# Mutating a minibinder against a Linum phytocyanin domain-containing protein

The starting design is a helical minibinder of 94 residues, modelled against a phytocyanin domain-containing protein from Linum. All structures and binding changes here are computational predictions, with no measurement to confirm them.

Target sequence: MEQSCFVSSAITALLLLLVHGQSLFAGATTYTVGGLDGWTMEQAKIWPKGKSFKAGDYLEFTYNYEFVNVITTAKKTEYDQCKLPVFGIYQSGRDFIRLHRGHNYFFSGMGGQCQLGFKMAIFAE

Starting design: DDELERIEREAEEILAAGGEDAGRRLAELFQRLLAALKERAKREGISEKQAQIQRSDAKELLDLMLEKYPDSSDLEQAYEEFNANGGKNFLSPN

Modelled complex:
């Protein structure tokens, strides 16, 4: 019940964003994770340091999809345990993922990479 | 855009009504949404960055629809089609 109601509200909000987004998010900031280096194990660790993020901002992930992917989750347990969620799996090689308020967790789920430290935690106000 | 606003209202109606057909109706609505977004992009222009942002938001929308109606074969088919080729065949200008 509560999860289903929350999901319906999230669907409606995201649809509103897609329908009206050009006018609603004119001020959103896009951050390129890792800069010129892109989404790598090293950049996942160091890149977010010293930066401030807001809900509604986007993170751009650029990577070779044959070797790396991007998993996003709001659940710390999935992040800590490197457990693949059912959804939130990106494999295109270039993704723009919107930050939700609170904790946003990212990792690469390929080849044991998450267990080796290919993970990044972002807090968005 | 009138079609995008109609899609928004219909989505609210489908979610409020629920029922066994909700997943199928949302899947059909999602396809209408993609077509409408593509038409707006052609009419108004869209940068590659903006197109990729919309692709990521549309992917999240579809993920949420499947989370709500996980047994819908129509939503599963829409999901597979949307994510084909890593999702690269979305609103791209090319």
């Amino acid at each position: 019940m509560e999860q289903s109601c929350f999901v319906s509200s999230a669907i409606t909000a995201l649809l509103l964003l897609l329908v009206h987004g050009q006018s609603l998010f004119a001020g959103a900031t896009t951050y390129t994770v890792g800069g010129l280096d892109g989404w790598t194990m090293e950049q996942a660790k160091i890149w977010p340091k010293g930066k401030s993020f807001k809900a509604g901002d986007y993170l751009e992930f650029t990577y070779n999809y044959e070797f790396v992917n991007v998993i996003t989750t709001a659940k710390k347990t999935e992040y800590d345990q490197c457990k693949l969620p059912v959804f939130g799996i990106y494999q295109s090689g270039r993704d723009f993922i919107r930050l939700h308020r609170g904790h946003n967790y990212f990792f690469s789920g390929m080849g044991g990479q998450c267990q080796l430290g290919f993970k990044m935690a972002i807090f968005a106000e | 855009d009138d079609e995008l606003e109609r899609i928004e209202r219909e989505a609210e109606e489908i979610l409020a009504a629920g029922g066994e057909d909700a997943g199928r109706r949302l899947a059909e609505l999602f396809q209408r949404l993609l077509a409408a977004l593509k038409e707006r992009a052609k009419r108004e222009g869209i940068s590659e960055k903006q197109a990729q942002i919309q692709r990521s938001d549309a992917k999240e929308l579809l993920d949420l629809m499947l989370e709500k109606y996980p047994d819908s074969s129509d939503l599963e088919q829409a999901y597979e089609e949307f994510n084909a080729n890593g999702g690269k065949n979305f609103l791209s200008p090319n």

Binder helix 3 forms most of the interface, lying across the target's hydrophobic helix (V7, I11, L14, L18), its strands (T30, Y58, F96, R98) and a loop (F87 to Y90). Binder helices 1 and 2 also meet the target helix. Each step mutates the parent sequence, the best design so far, and is compared with it. Mutations always refer to the binder.

## 1. E8Q+E67M

Binder E8, in helix 1, packs against target L16 and hydrogen-bonds to H20, while binder E67, in helix 3, rests on target V7 and F87. The predicted effect is positive, and the double mutant becomes the parent sequence.

Q8 lies against target L15 and L16 and hydrogen-bonds to the L16 backbone. M67 keeps the glutamate's partners. Both mutations remove a charge from a hydrophobic surface, which probably makes burial easier, but their contributions cannot be separated.

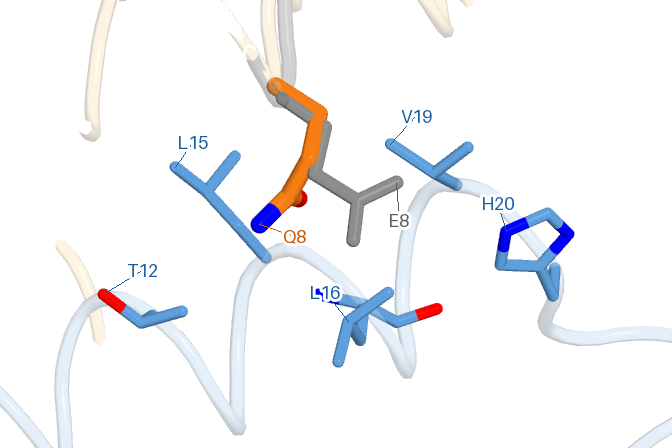
E8Q near target L15, L16 and H20, with the old side chain gray, the new one orange and target residues blue. Here and below, any dashes link polar atoms that lie close in one sampled model; the text counts only contacts that most of the models share.

## 2. I53W

Binder I53, in helix 3, sits against the target's aromatic Y58 and F96. With tryptophan here, predicted binding is much weaker, so isoleucine stays.

W53 keeps Y58, reaches target Q22 and A28 and hydrogen-bonds to T30, but leaves F96. Binder K49 also loses its packing on T30 and F96. The large ring seems to disrupt a fit that suits a smaller side chain.

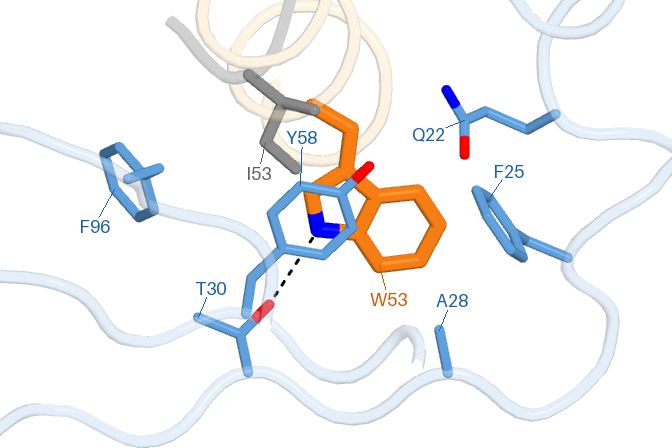
I53W among target Q22, A28, T30, Y58 and F96.

## 3. K59R+K68Q

In helix 3, binder K59 hydrogen-bonds to the backbone of target I89 and lies along Y90. Binder K68 hydrogen-bonds to target S4 and S8 and touches V7. The pair has a negative predicted effect and is dropped.

Both replacements preserve these contacts, although binder D63 loses its hydrogen bond to the target G88 backbone. Arginine may sit less comfortably beside that loop, but neither mutation is tested alone.

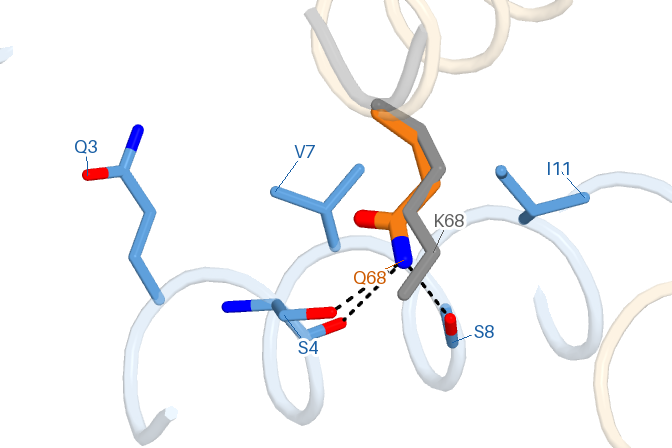
K68Q beside target S4, V7 and S8.

## 4. K49L

Binder K49, early in helix 3, packs against target T30 and F96. Predicted binding is weaker with leucine, and the parent sequence stands.

L49 holds F96 but no longer meets T30. A branched, nonpolar side chain probably suits this partly polar strand surface less well than lysine, which combines a flexible hydrocarbon stem with a polar tip.

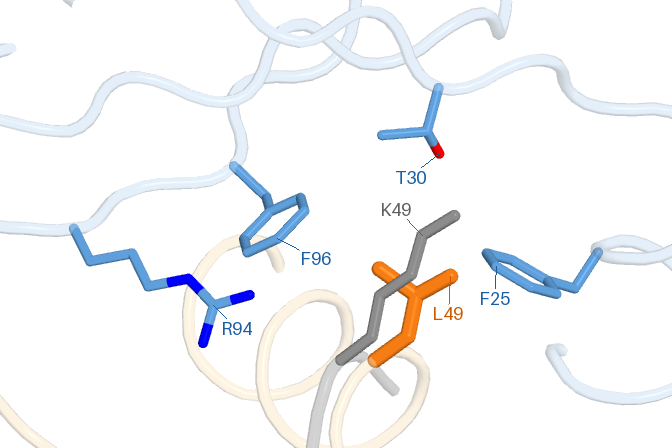
K49L near target T30, R94 and F96.

## 5. K49R+A58G

Binder K49, on target T30 and F96, changes along with A58, a helix 3 residue that only grazes target L18. The predicted effect is negative, so neither is kept.

R49 also loses T30 despite retaining the charge, and a new salt bridge from binder E48 to target R94 does not compensate. G58 remains marginal to the interface, but glycine tends to destabilize helices, so either mutation could be responsible.

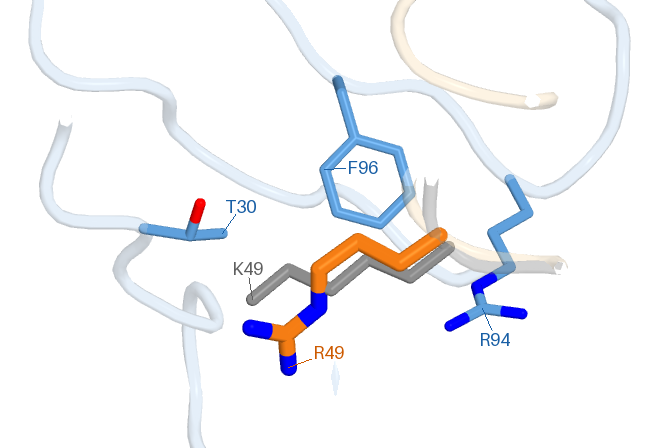
K49R with target T30, R94 and F96.

## 6. E48K+K49L

Binder E48, in helix 3, makes only glancing contact with target R94, and its neighbour K49 rests on T30 and F96. This combination makes predicted binding much weaker and is set aside.

K48 finds no stable partner, and L49 touches only F96. The drop exceeds that of K49L alone, suggesting an added cost from E48K, plausibly because it puts a positive charge near target R94.

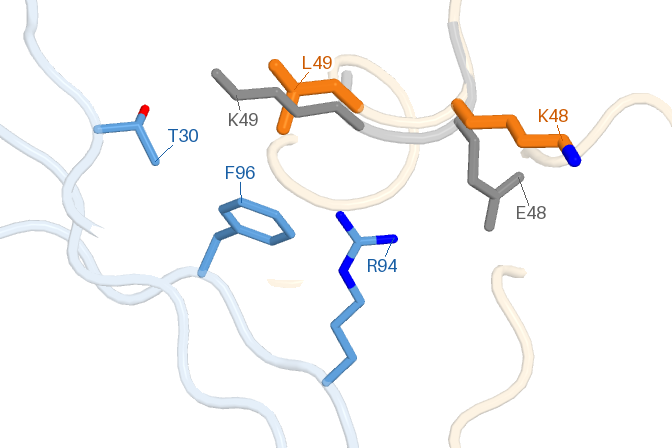
E48K+K49L beside target T30, R94 and F96.

## 7. L4A+L15I

In helix 1, binder L4 meets target V19 and binder L15 meets target I11. Predicted binding weakens, and both leucines remain.

A4 and I15 keep the same partners, but binder L33 comes away from target L15. A smaller side chain at 4 and a β-branched one at 15 may together loosen the packing against the target helix.

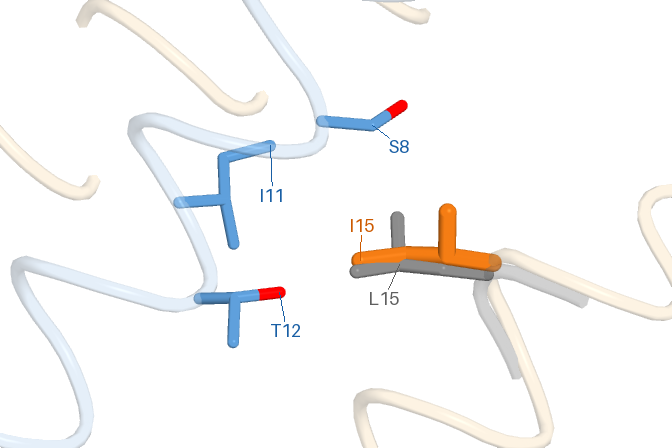
L15I near target S8, I11 and T12.

## 8. D57E+E60I

Binder D57 and E60, in the middle of helix 3, each form a salt bridge with target R98 and lie against L14. D57 also packs on target L18 and Y58 and hydrogen-bonds to Y58. The predicted effect is strongly negative, and the pair is discarded.

E57 retains only L14 and L18, while I60 touches L14 and Y90. The likely cost is the lost polar network around R98 and Y58. Even glutamate, with the same charge as aspartate, fails to reproduce it in this pairing.

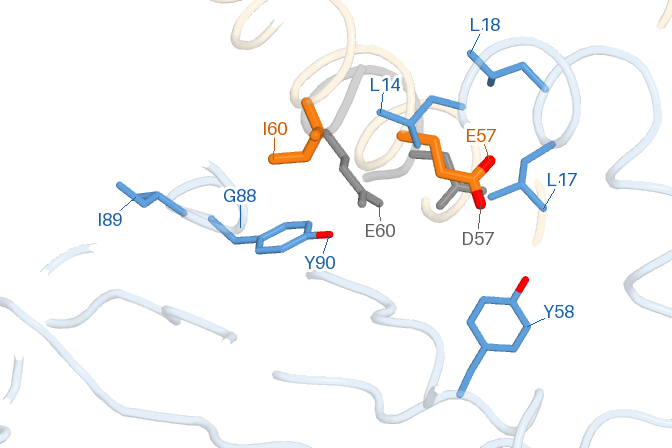
D57E+E60I among target L14, L18, Y58 and Y90.

## 9. K42R

Binder K42, in helix 2, has no lasting contact with the target. Predicted binding is essentially unchanged, and the parent sequence is retained.

R42 also stays clear of the target, as fits a conservative swap outside the interface.

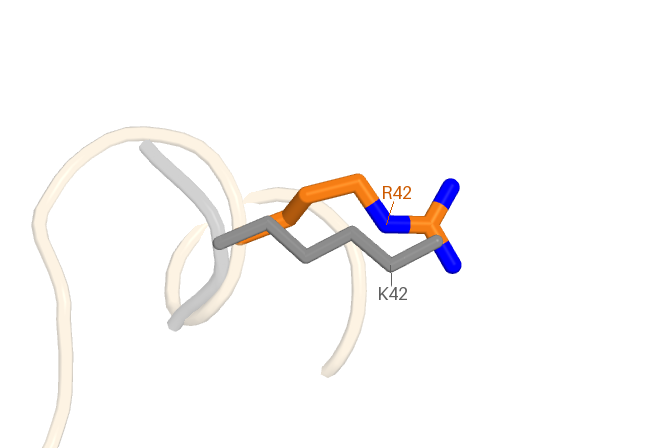
K42R, with no target residue close enough to draw.

## 10. G87R

Binder G87 lies in a loop and just brushes target S92. The predicted effect is neutral, so glycine stays.

R87 packs against target Y65 and S92. These peripheral contacts may be worth no more than the cost of ordering a long, flexible side chain.

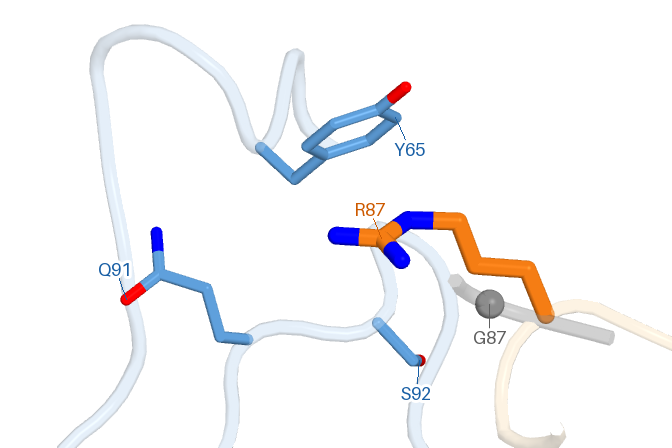
G87R next to target Y65, Q91 and S92.

## 11. L33F+D57M

Binder L33, in helix 2, packs on target L15. Binder D57 bonds to target Y58 and R98 while lying against L14 and L18. Predicted binding is far weaker, and neither mutation carries forward.

F33 adds target L18, and M57 spreads over L14, L17, L18 and F25 but gives up Y58 and R98. Extra hydrophobic contact apparently cannot replace those polar bonds, echoing step 8, though the bulkier F33 may share the blame.

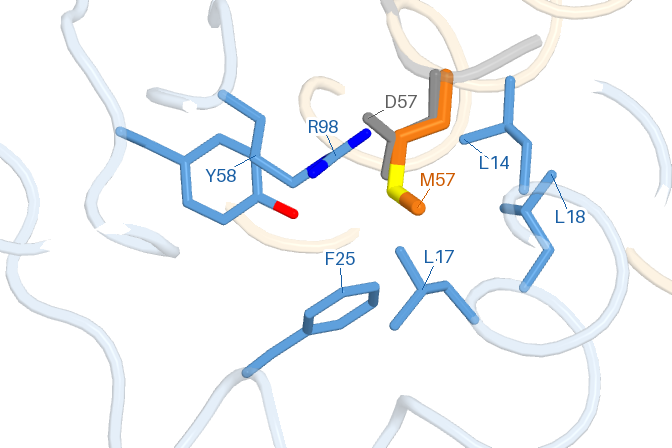
D57M among target L14, L17, L18, F25, Y58 and R98.

## 12. Q54I

Binder Q54, in helix 3, rests against target L18. Isoleucine leaves predicted binding about level and is not adopted.

I54 only skims target L18 and F25, so its hydrophobicity probably finds little use here.

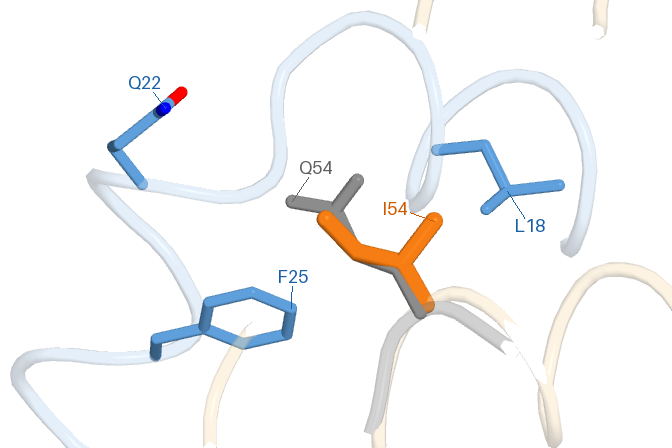
Q54I near target L18, Q22 and F25.

## 13. L37E

Binder L37, in helix 2, is now only lightly in touch with target L18. The predicted effect is negative, so leucine is kept.

E37 grazes target L18 and V19 without gaining a polar partner there. A charge is probably unwelcome beside this nonpolar patch, and the leucine may also support the binder's own core.

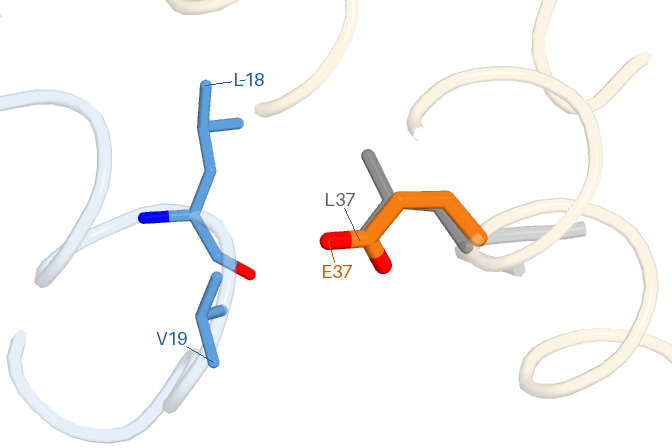
L37E facing target L18 and V19.

## 14. L15V+A58Q

Binder L15 packs against target I11, and binder A58 sits at the fringe of target L18. Together the mutations give weaker predicted binding and are left out.

V15 touches target S8 instead of I11, while Q58 packs on L18. As in step 7, a β-branched residue may serve less well than leucine at 15, though both tests include another mutation.

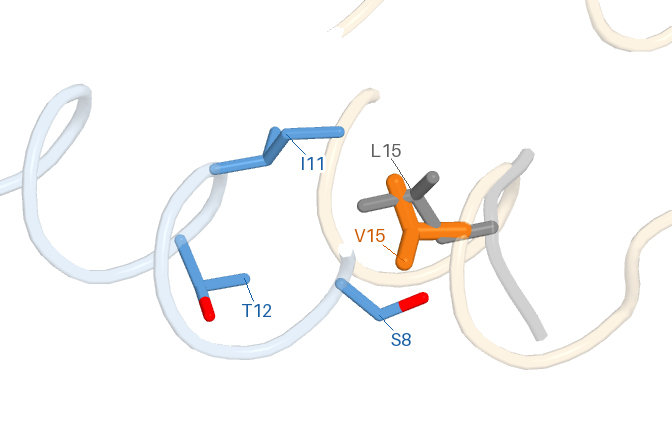
L15V beside target S8, I11 and T12.

## 15. D63E

Binder D63, in helix 3, lies against target F87 and hydrogen-bonds to the G88 backbone. Predicted binding is stronger, and D63E joins the parent sequence.

E63 keeps both interactions. Elsewhere, binder Y79 in helix 4 comes to rest on target F87, while binder S56 loses its packing on F96. The Y79 contact also appears in step 12 without benefit, so contacts alone do not explain the gain. Glutamate's longer reach and greater helix preference may help.

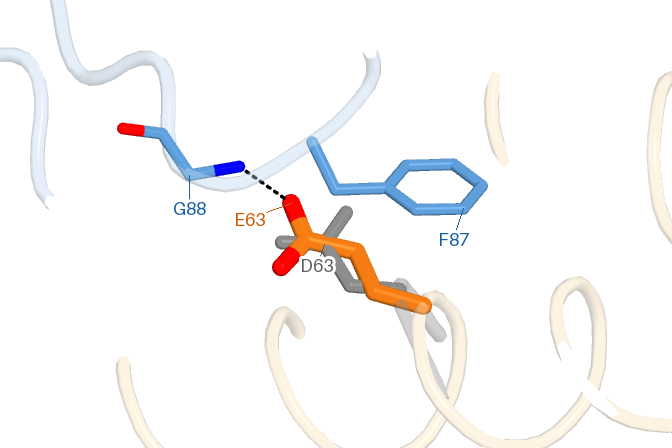
D63E against target F87 and G88.

## 16. K49T+K68Q

In the updated parent sequence, binder K49 hydrogen-bonds to target T30 and packs on T30 and F96, while binder K68 hydrogen-bonds to target S4 and S8. There is no clear predicted effect, and both lysines stay.

T49 keeps F96 and bonds to target R94 instead of T30, which may compensate in a way that leucine and arginine do not. Q68 maintains hydrogen bonds to both serines and packs on S4 and V7.

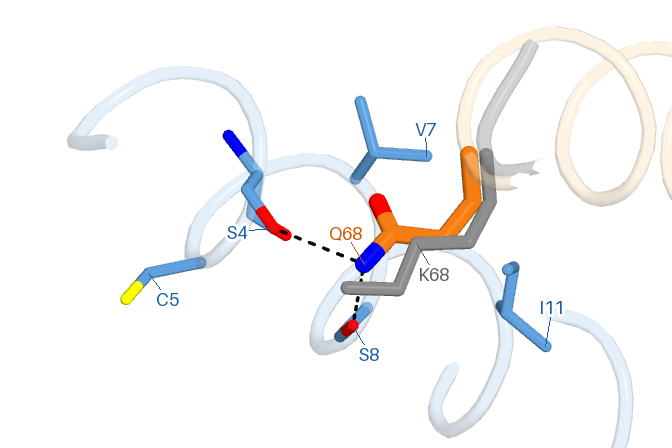
K68Q alongside target S4, V7, S8 and I11.

## The final design and what the target favors

The best design overall carries E8Q+D63E+E67M. Its predicted binding is much stronger than that of the starting design, and its interface is modelled with confidence.

Final design: DDELERIQREAEEILAAGGEDAGRRLAELFQRLLAALKERAKREGISEKQAQIQRSDAKELLELMLMKYPDSSDLEQAYEEFNANGGKNFLSPN

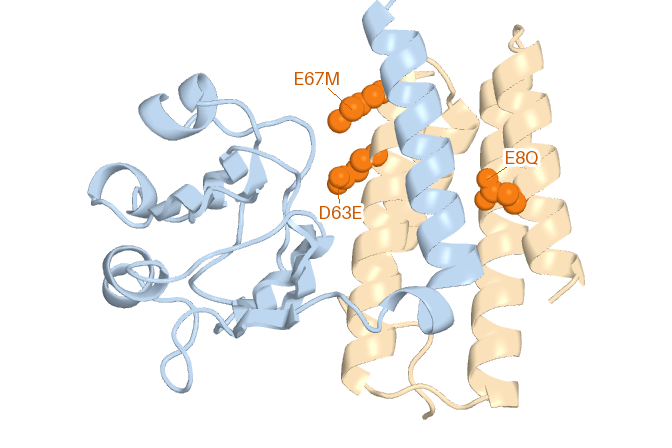
The final complex, with the target pale blue, the binder pale orange and the side chains that differ from the start as orange spheres.

The predictions favor a binder whose helix 3 sets a polar centre within hydrophobic packing. Aspartate at 57 and glutamate at 60 pair with target R98, and the aspartate also bonds to Y58. Around them, binder I53 fits against target Y58 and F96, and binder L61 and L64 cover the target helix, with leucines at 4, 15, 33 and 37 alongside.

Toward the edges, the models prefer glutamate at 63 beside the target loop, and the uncharged combination of Q8 and M67 against nonpolar surfaces. Position 49 appears to need a polar group able to reach target T30 or R94. Positions 42, 54 and 87 tolerate the substitutions tried.

The predictions argue against a bulky ring at 53, a negative charge at 37 and, less directly, a positive charge at 48 near target R94. Above all, they discourage combinations that trade the bonds to target R98 and Y58 for more hydrophobic contact.